# Side-chain swaps in a minibinder against a TetR family regulator

The target is a TetR family transcriptional regulator from Actinomycetes.

Target sequence: MVRASELLTQDEVGLLTRALLEWGGPAHCSDQLAVGMGFGGTQDLLDQGRRLRNALREDAPLNAADWARTLLATEIVFVSDLAGSGVEWSTTTGRDDEATIRMLRVIQRKLARTVSRYYGKRPSE

Starting binder sequence: MKKYEKYYEELKKDNPDLDEKVKEFKKKYGLDLEFPSDNVYAYIAIRLGENFGKEVAEAFVKYIKENR

Here is the predicted structure of the unmutated complex.
Amino acid sequence: MVRASELLTQDEVGLLTRALLEWGGPAHCSDQLAVGMGFGGTQDLLDQGRRLRNALREDAPLNAADWARTLLATEIVFVSDLAGSGVEWSTTTGRDDEATIRMLRVIQRKLARTVSRYYGKRPSE
Amino acid sequence: MKKYEKYYEELKKDNPDLDEKVKEFKKKYGLDLEFPSDNVYAYIAIRLGENFGKEVAEAFVKYIKENR
């Protein structure tokens, strides 16, 4: 189990928590996509999203599956603004798109070893 | 859209063969992602497939096609 403070800056954690919030607001996930990300469907994405946001804010330890699903949800919601909601990322979050792109690339590299067990696999358990 | 053009250009910095990967992805999965933003969607799908498996990649492409 690994805490966010061991891997990421506070601003990087802020990006992850904001991304998880977007699924519960302007972004509209399908059940099939939520299952593909390793959740039990859209309701589970919302329920687990709240748990993950709370854990990130409190710097609670997360397992590899939790990190993988958090990363997946973040990567997908960032590019979902032209699909589903139709509301742009920068409009709903106040975060600049270019800055978010660069930070997401850093997060992907920092989390690579933590999520590597799911290479080629849907994250579960 | 300027966001997706900027995102694709940043991705090309780390992936010099990105244009070829996108072309191969479309051929392999029989996908026709022809809009200007589709290069980023194709890259995201490729990344998902390589790092998390084809199930999520296919679910993502279906999601984009159904909602754009």

All structures and binding outcomes here are computed predictions, not measurements.

## 1. Y4F and R47Q

The starting binder is the first baseline. Its Y4, in helix 1, touches target V79 and L82 and hydrogen-bonds to D81 and the V79 backbone. R47, in helix 3, forms a salt bridge with target E75.

Placed in the baseline, these swaps leave predicted binding about where it was. F4 keeps only target V79, and Q47 has no lasting partner, so the lost polar contacts appear dispensable here. Neither swap is kept.

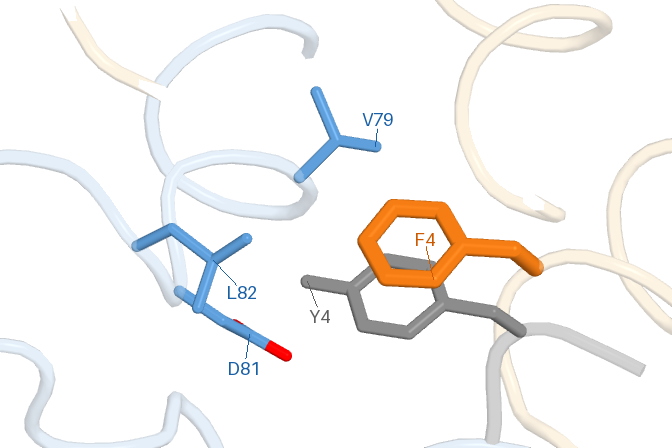
Y4F beside target V79, D81 and L82, with the old side chain gray, the new one orange and target residues blue. The close-ups each come from a single predicted structure, whose polar contacts are dashed; the text counts only contacts that most of the models share.

## 2. Y41W and R47K

In helix 3, Y41 rests on target V79 and hydrogen-bonds to its backbone, while R47 pairs with target E75.

Predicted binding after these swaps is essentially unchanged, and the baseline stays. W41 moves onto target L82, and K47 preserves the salt bridge. The new packing may offset the lost hydrogen bond.

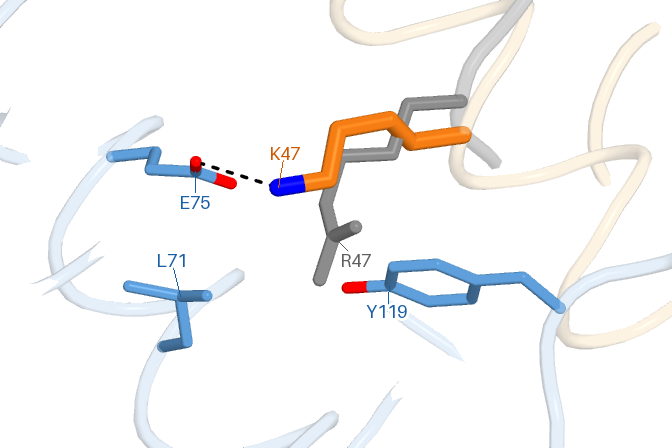
R47K near target L71, E75 and Y119, with the old binder laid onto the new pose.

## 3. Y43W and Y63I

Y43, in helix 3, hydrogen-bonds to target R105. Y63, in helix 4, lies against target C29, S30 and L33 and hydrogen-bonds to the H28 backbone.

The mutant's modelled binding is on par with that of the baseline, which is retained. W43 meets target E75 and Q108, while I63 holds only target L33. Gains at one site may balance losses at the other.

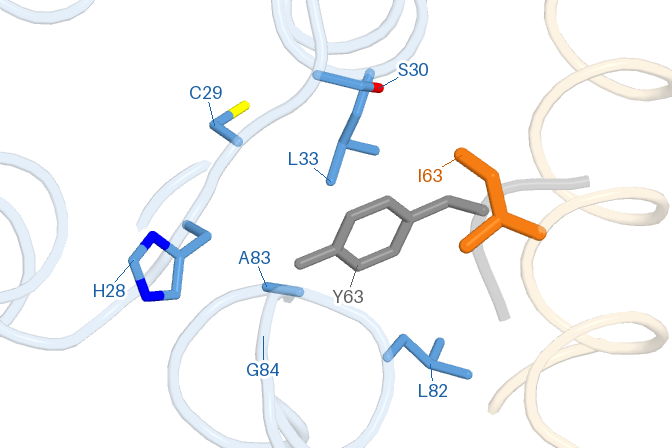
Y63I beside target H28, C29, S30 and L33.

## 4. L11W and A59W

L11, in helix 1, touches target R105, and A59, in helix 4, touches target Q32.

Together the swaps shift predicted binding very unfavorably and are discarded. The mutant cannot be placed reliably on the target, so contacts offer no explanation. One or both tryptophans may simply be too bulky.

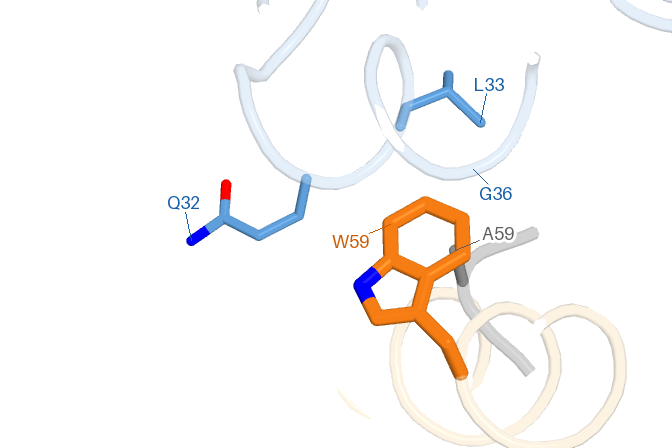
A59W with target Q32, L33 and G36.

## 5. E50M and E55Q

E50, in helix 3, only grazes target Y119, and E55, in helix 4, has no consistent target partner.

Computed binding after these swaps is reduced, so the baseline stands. M50 merely brushes target G120, and Q55 remains unengaged. The contacts do not explain the decline, though removing two negative charges could alter longer-range electrostatics.

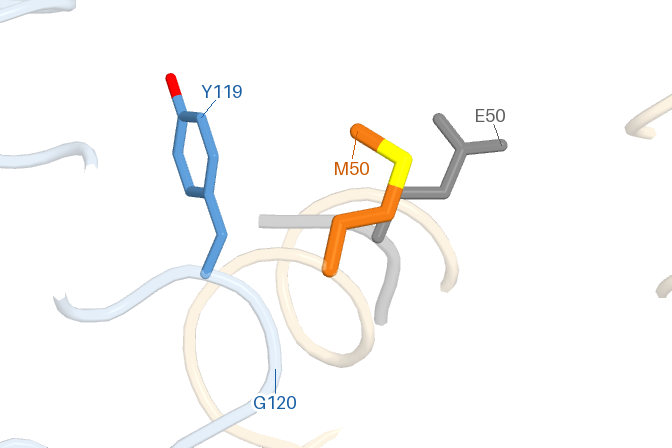
E50M near target Y119 and G120.

## 6. F52V and Y63F

F52, in helix 3, sits against target A68, L72, Y118 and P123, with backbone hydrogen bonds to K121 and R122. Binder Y63 contacts target H28, C29, S30 and L33.

This mutant is expected to bind about as well as the baseline and is not adopted. V52 touches only target Y119, while F63 meets target C29, L33 and A83. A smaller hydrophobic residue at 52 seems tolerable in this pose, unless F63 masks its cost.

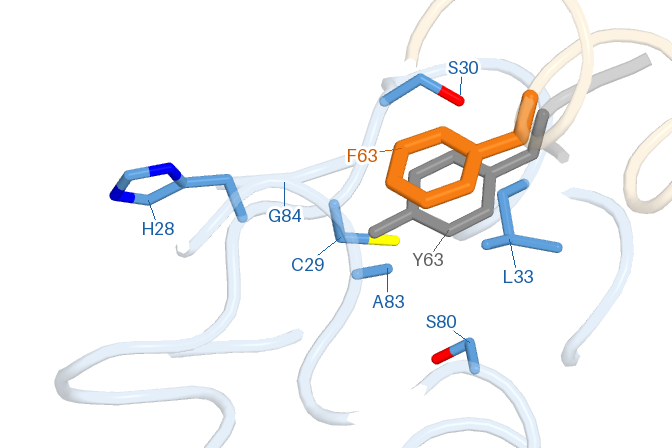
Y63F among target H28, C29, L33 and A83.

## 7. K3G and Y63E

K3, in helix 1, touches target F78 and D97, hydrogen-bonds to the F78 backbone and forms a salt bridge with D81. Y63 covers the patch around target C29 and L33.

Introduced into the baseline, the pair shifts predicted binding unfavorably and is dropped. G3 scarcely reaches the target, while E63 hydrogen-bonds to target S30 and still touches L33. Since other mutants tolerate changes at 63, glycine is the likelier cause, as it removes a well-connected side chain and favors helices poorly. The new charge at 63 may also contribute.

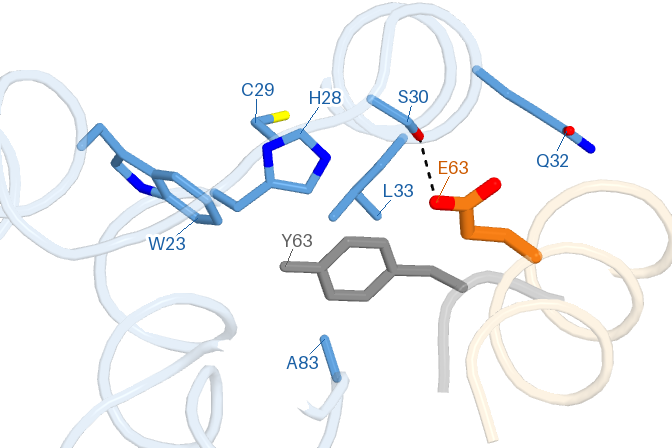
Y63E beside target H28, C29, S30 and L33.

## 8. K28E and N51A

K28, in helix 2, makes no persistent target contact. N51, in helix 3, leans on target Y119.

Predicted binding after these swaps is improved, and the mutant becomes the baseline. The pose shifts: A51 lies against target Y118, their backbones hydrogen-bonded, and binder Y7 gains a hydrogen bond to target E75. Small, helix-favoring alanine may permit this new seating. E28 stays unengaged, but an effect of its charge cannot be excluded.

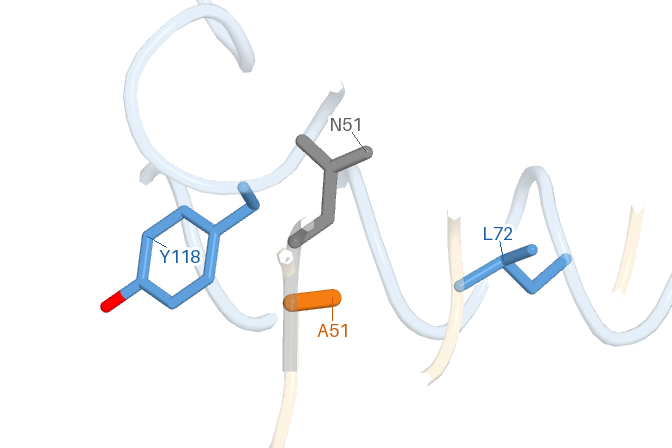
N51A near target L72 and Y118, with the old binder laid onto the new pose.

## 9. Y7F and Y63F

Y7, in helix 1, now hydrogen-bonds to target E75 and Q108 and lies among V79, I101, L104 and R105. Y63 touches target Q32 and L33 and hydrogen-bonds to the L82 backbone.

The mutant's predicted binding is better than that of the baseline, and both swaps are carried forward. F7 retains target V79, I101, L104 and R105, and F63 rests on target Q32, L33 and L82. These largely nonpolar sites may prefer plain rings, because burying a hydroxyl can cost more in lost hydration than its hydrogen bonds repay. Neither swap is tested alone.

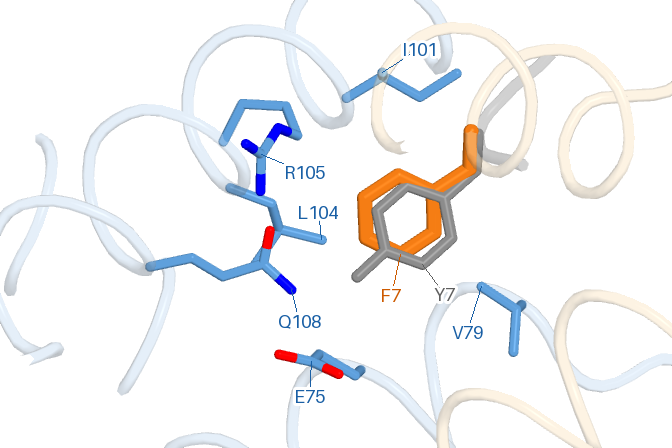
Y7F among target E75, V79, I101, L104, R105 and Q108.

## 10. N15E and F52A

N15, in a loop, skims target R105. In the current pose, F52 sits on target G38, A68 and R69.

These swaps shift modelled binding sharply downward and are not kept. E15 finds no stable partner, and A52 only grazes target G36. Losing the ring probably leaves this patch uncovered. Valine is tolerated in mutant 6, but it is larger than alanine and is tested in the earlier pose.

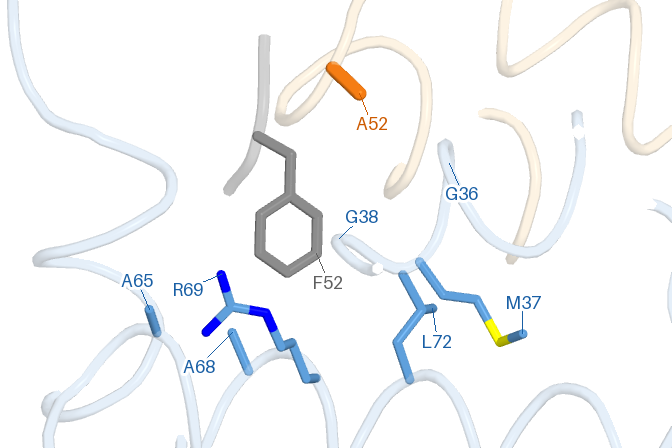
F52A with target G36, G38, A68 and R69.

## 11. F7V and Y41F

F7 occupies the site lined by target V79, I101, L104 and R105, while Y41 touches target V79 and S80.

Expected binding after these swaps is greatly reduced, and the baseline holds. The binder shifts, with V7 reaching only target I101 and F41 moving to target L82. Because W41 makes a similar move harmlessly in mutant 2, an underfilled site at 7 is the more plausible cause.

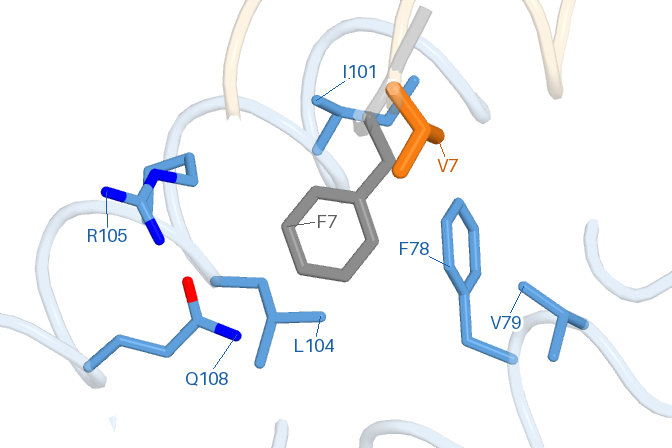
F7V among target V79, I101, L104 and R105.

## 12. K6E and D14M

Both helix 1 residues form salt bridges: K6 with target E98, and D14 with target R105 and R109.

The mutant's computed binding is far worse than that of the baseline, so it is set aside. E6 touches target I101 but brings negative charge close to E98. M14 lies on target Q108 and R109 with no charge to offer. Repulsion and lost ion pairs probably outweigh the added packing.

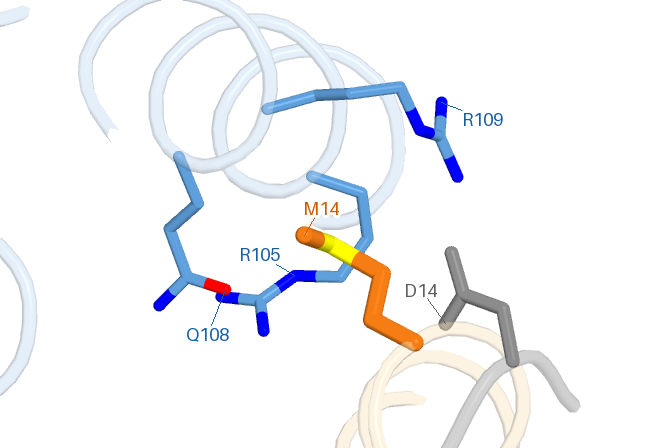
D14M beside target R105, Q108 and R109.

## 13. R47E and F63Y

R47 touches target L72 and pairs with E75, while F63 contacts target Q32, L33 and L82.

Placed in the baseline, the swaps weaken predicted binding severely and are rejected. E47 sits near the like charge of target E75, and Y63 keeps target L33 and L82. Tyrosine serves at 63 in earlier baselines and neutral Q47 is tolerated in mutant 1, so repulsion is the main suspect.

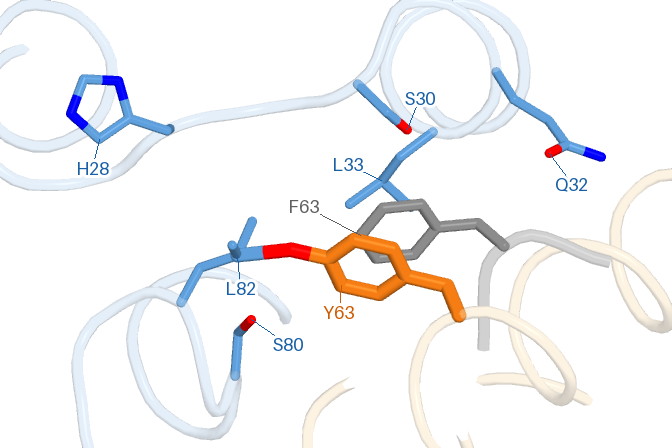
F63Y beside target Q32, L33 and L82.

## 14. R47E and A51D

The salt bridge between R47 and target E75 lies one helical turn from binder A51, which touches target Y119.

Predicted binding after these swaps is much reduced, and the baseline remains. No dependable pose emerges, so new contacts are unknown. Repulsion from target E75 may recur, compounded by a charged aspartate where alanine fits closely.

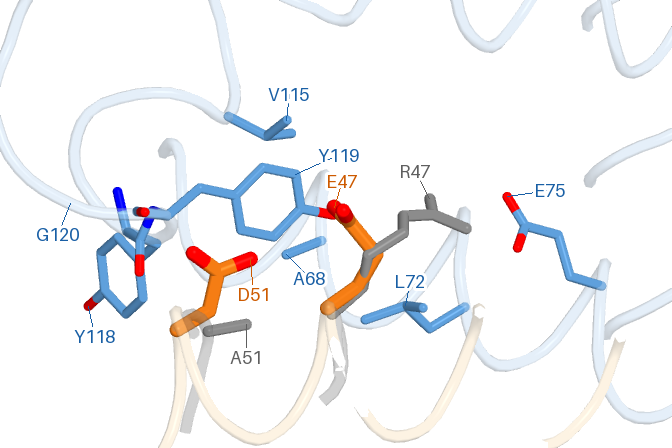
A51D and R47E near target L72, E75, Y118 and Y119, with the mutant laid onto the baseline's pose.

## 15. E66R and R68Q

E66, in helix 4, hydrogen-bonds to target Q32, and the binder's terminal R68 rests on target L82.

The mutant is predicted to bind far more weakly than the baseline and is dropped. R66 keeps the hydrogen bond, but Q68 disengages, and helix 3 loses packing against target M37, L72 and E75. The local changes hardly explain so large a decline, which may reflect wider loosening.

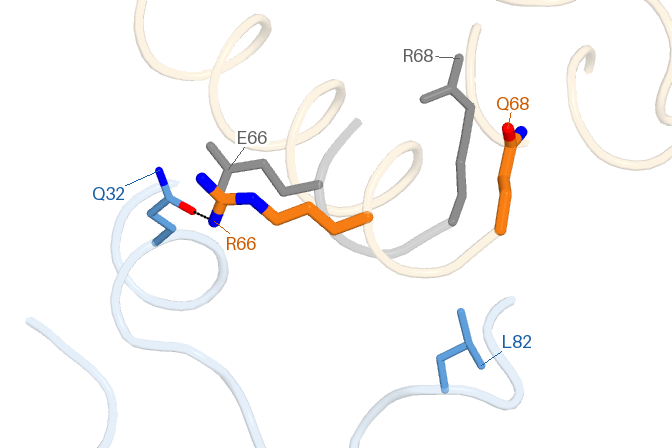
E66R and R68Q with target Q32 and L82.

## 16. F60V and F63W

In helix 4, F60 covers target L33, G36 and I76, and F63 meets target Q32, L33 and L82.

The swaps shift computed binding very unfavorably, and neither is kept. V60 only brushes target G36, while W63 touches target L33, L82 and A83. Helix 3 again loses packing. Valine probably leaves a gap that the larger ring at 63 cannot fill, although tryptophan may itself disturb the fit.

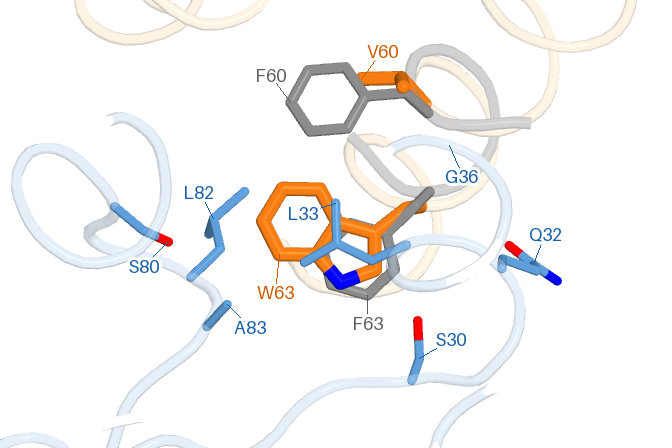
F63W and F60V among target Q32, L33, G36, L82 and A83.

## The resulting design

The best design is mutant 9, carrying Y7F, K28E, N51A and Y63F. Its predicted binding is far better than the starting binder's, and its interface is modelled with confidence.

Final binder sequence: MKKYEKFYEELKKDNPDLDEKVKEFKKEYGLDLEFPSDNVYAYIAIRLGEAFGKEVAEAFVKFIKENR

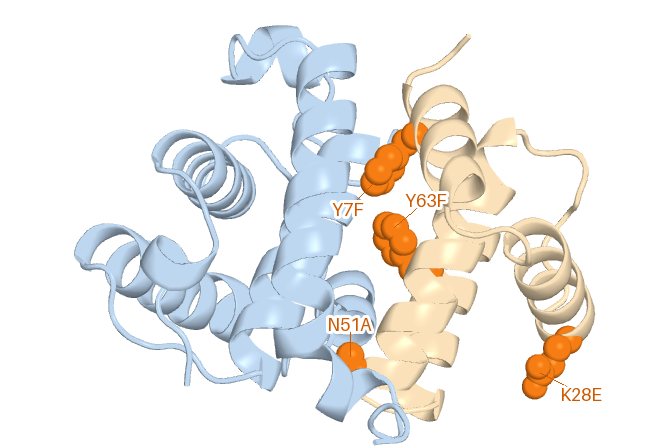
The final complex, with the target pale blue, the binder pale orange and the side chains that differ from the start as orange spheres.

## What this target wants

Because the swaps come in pairs, preferences at single positions are inferences. The predictions favor phenylalanines on the target's largely nonpolar patches: binder F7 against V79, I101 and L104, binder F52 against G38 and A68, and binder F60 and F63 around L33. They also favor a small residue at 51, beside target Y118 and Y119, a gain seen together with K28E.

Around this core, they favor complementary charges: K6 facing target E98, D14 facing target R105 and R109, and a positive or neutral residue at 47 facing target E75. Binder K3, E50, E55, E66 and R68 are best retained, while positions 4, 41 and 43 accept other aromatic residues in the starting design.

The predictions disfavor acidic residues at 6, 47 and possibly 51, loss of the charge at 14, tryptophans at 11 and 59 together, and shrinking the rings to valine at 7 or 60 or to alanine at 52.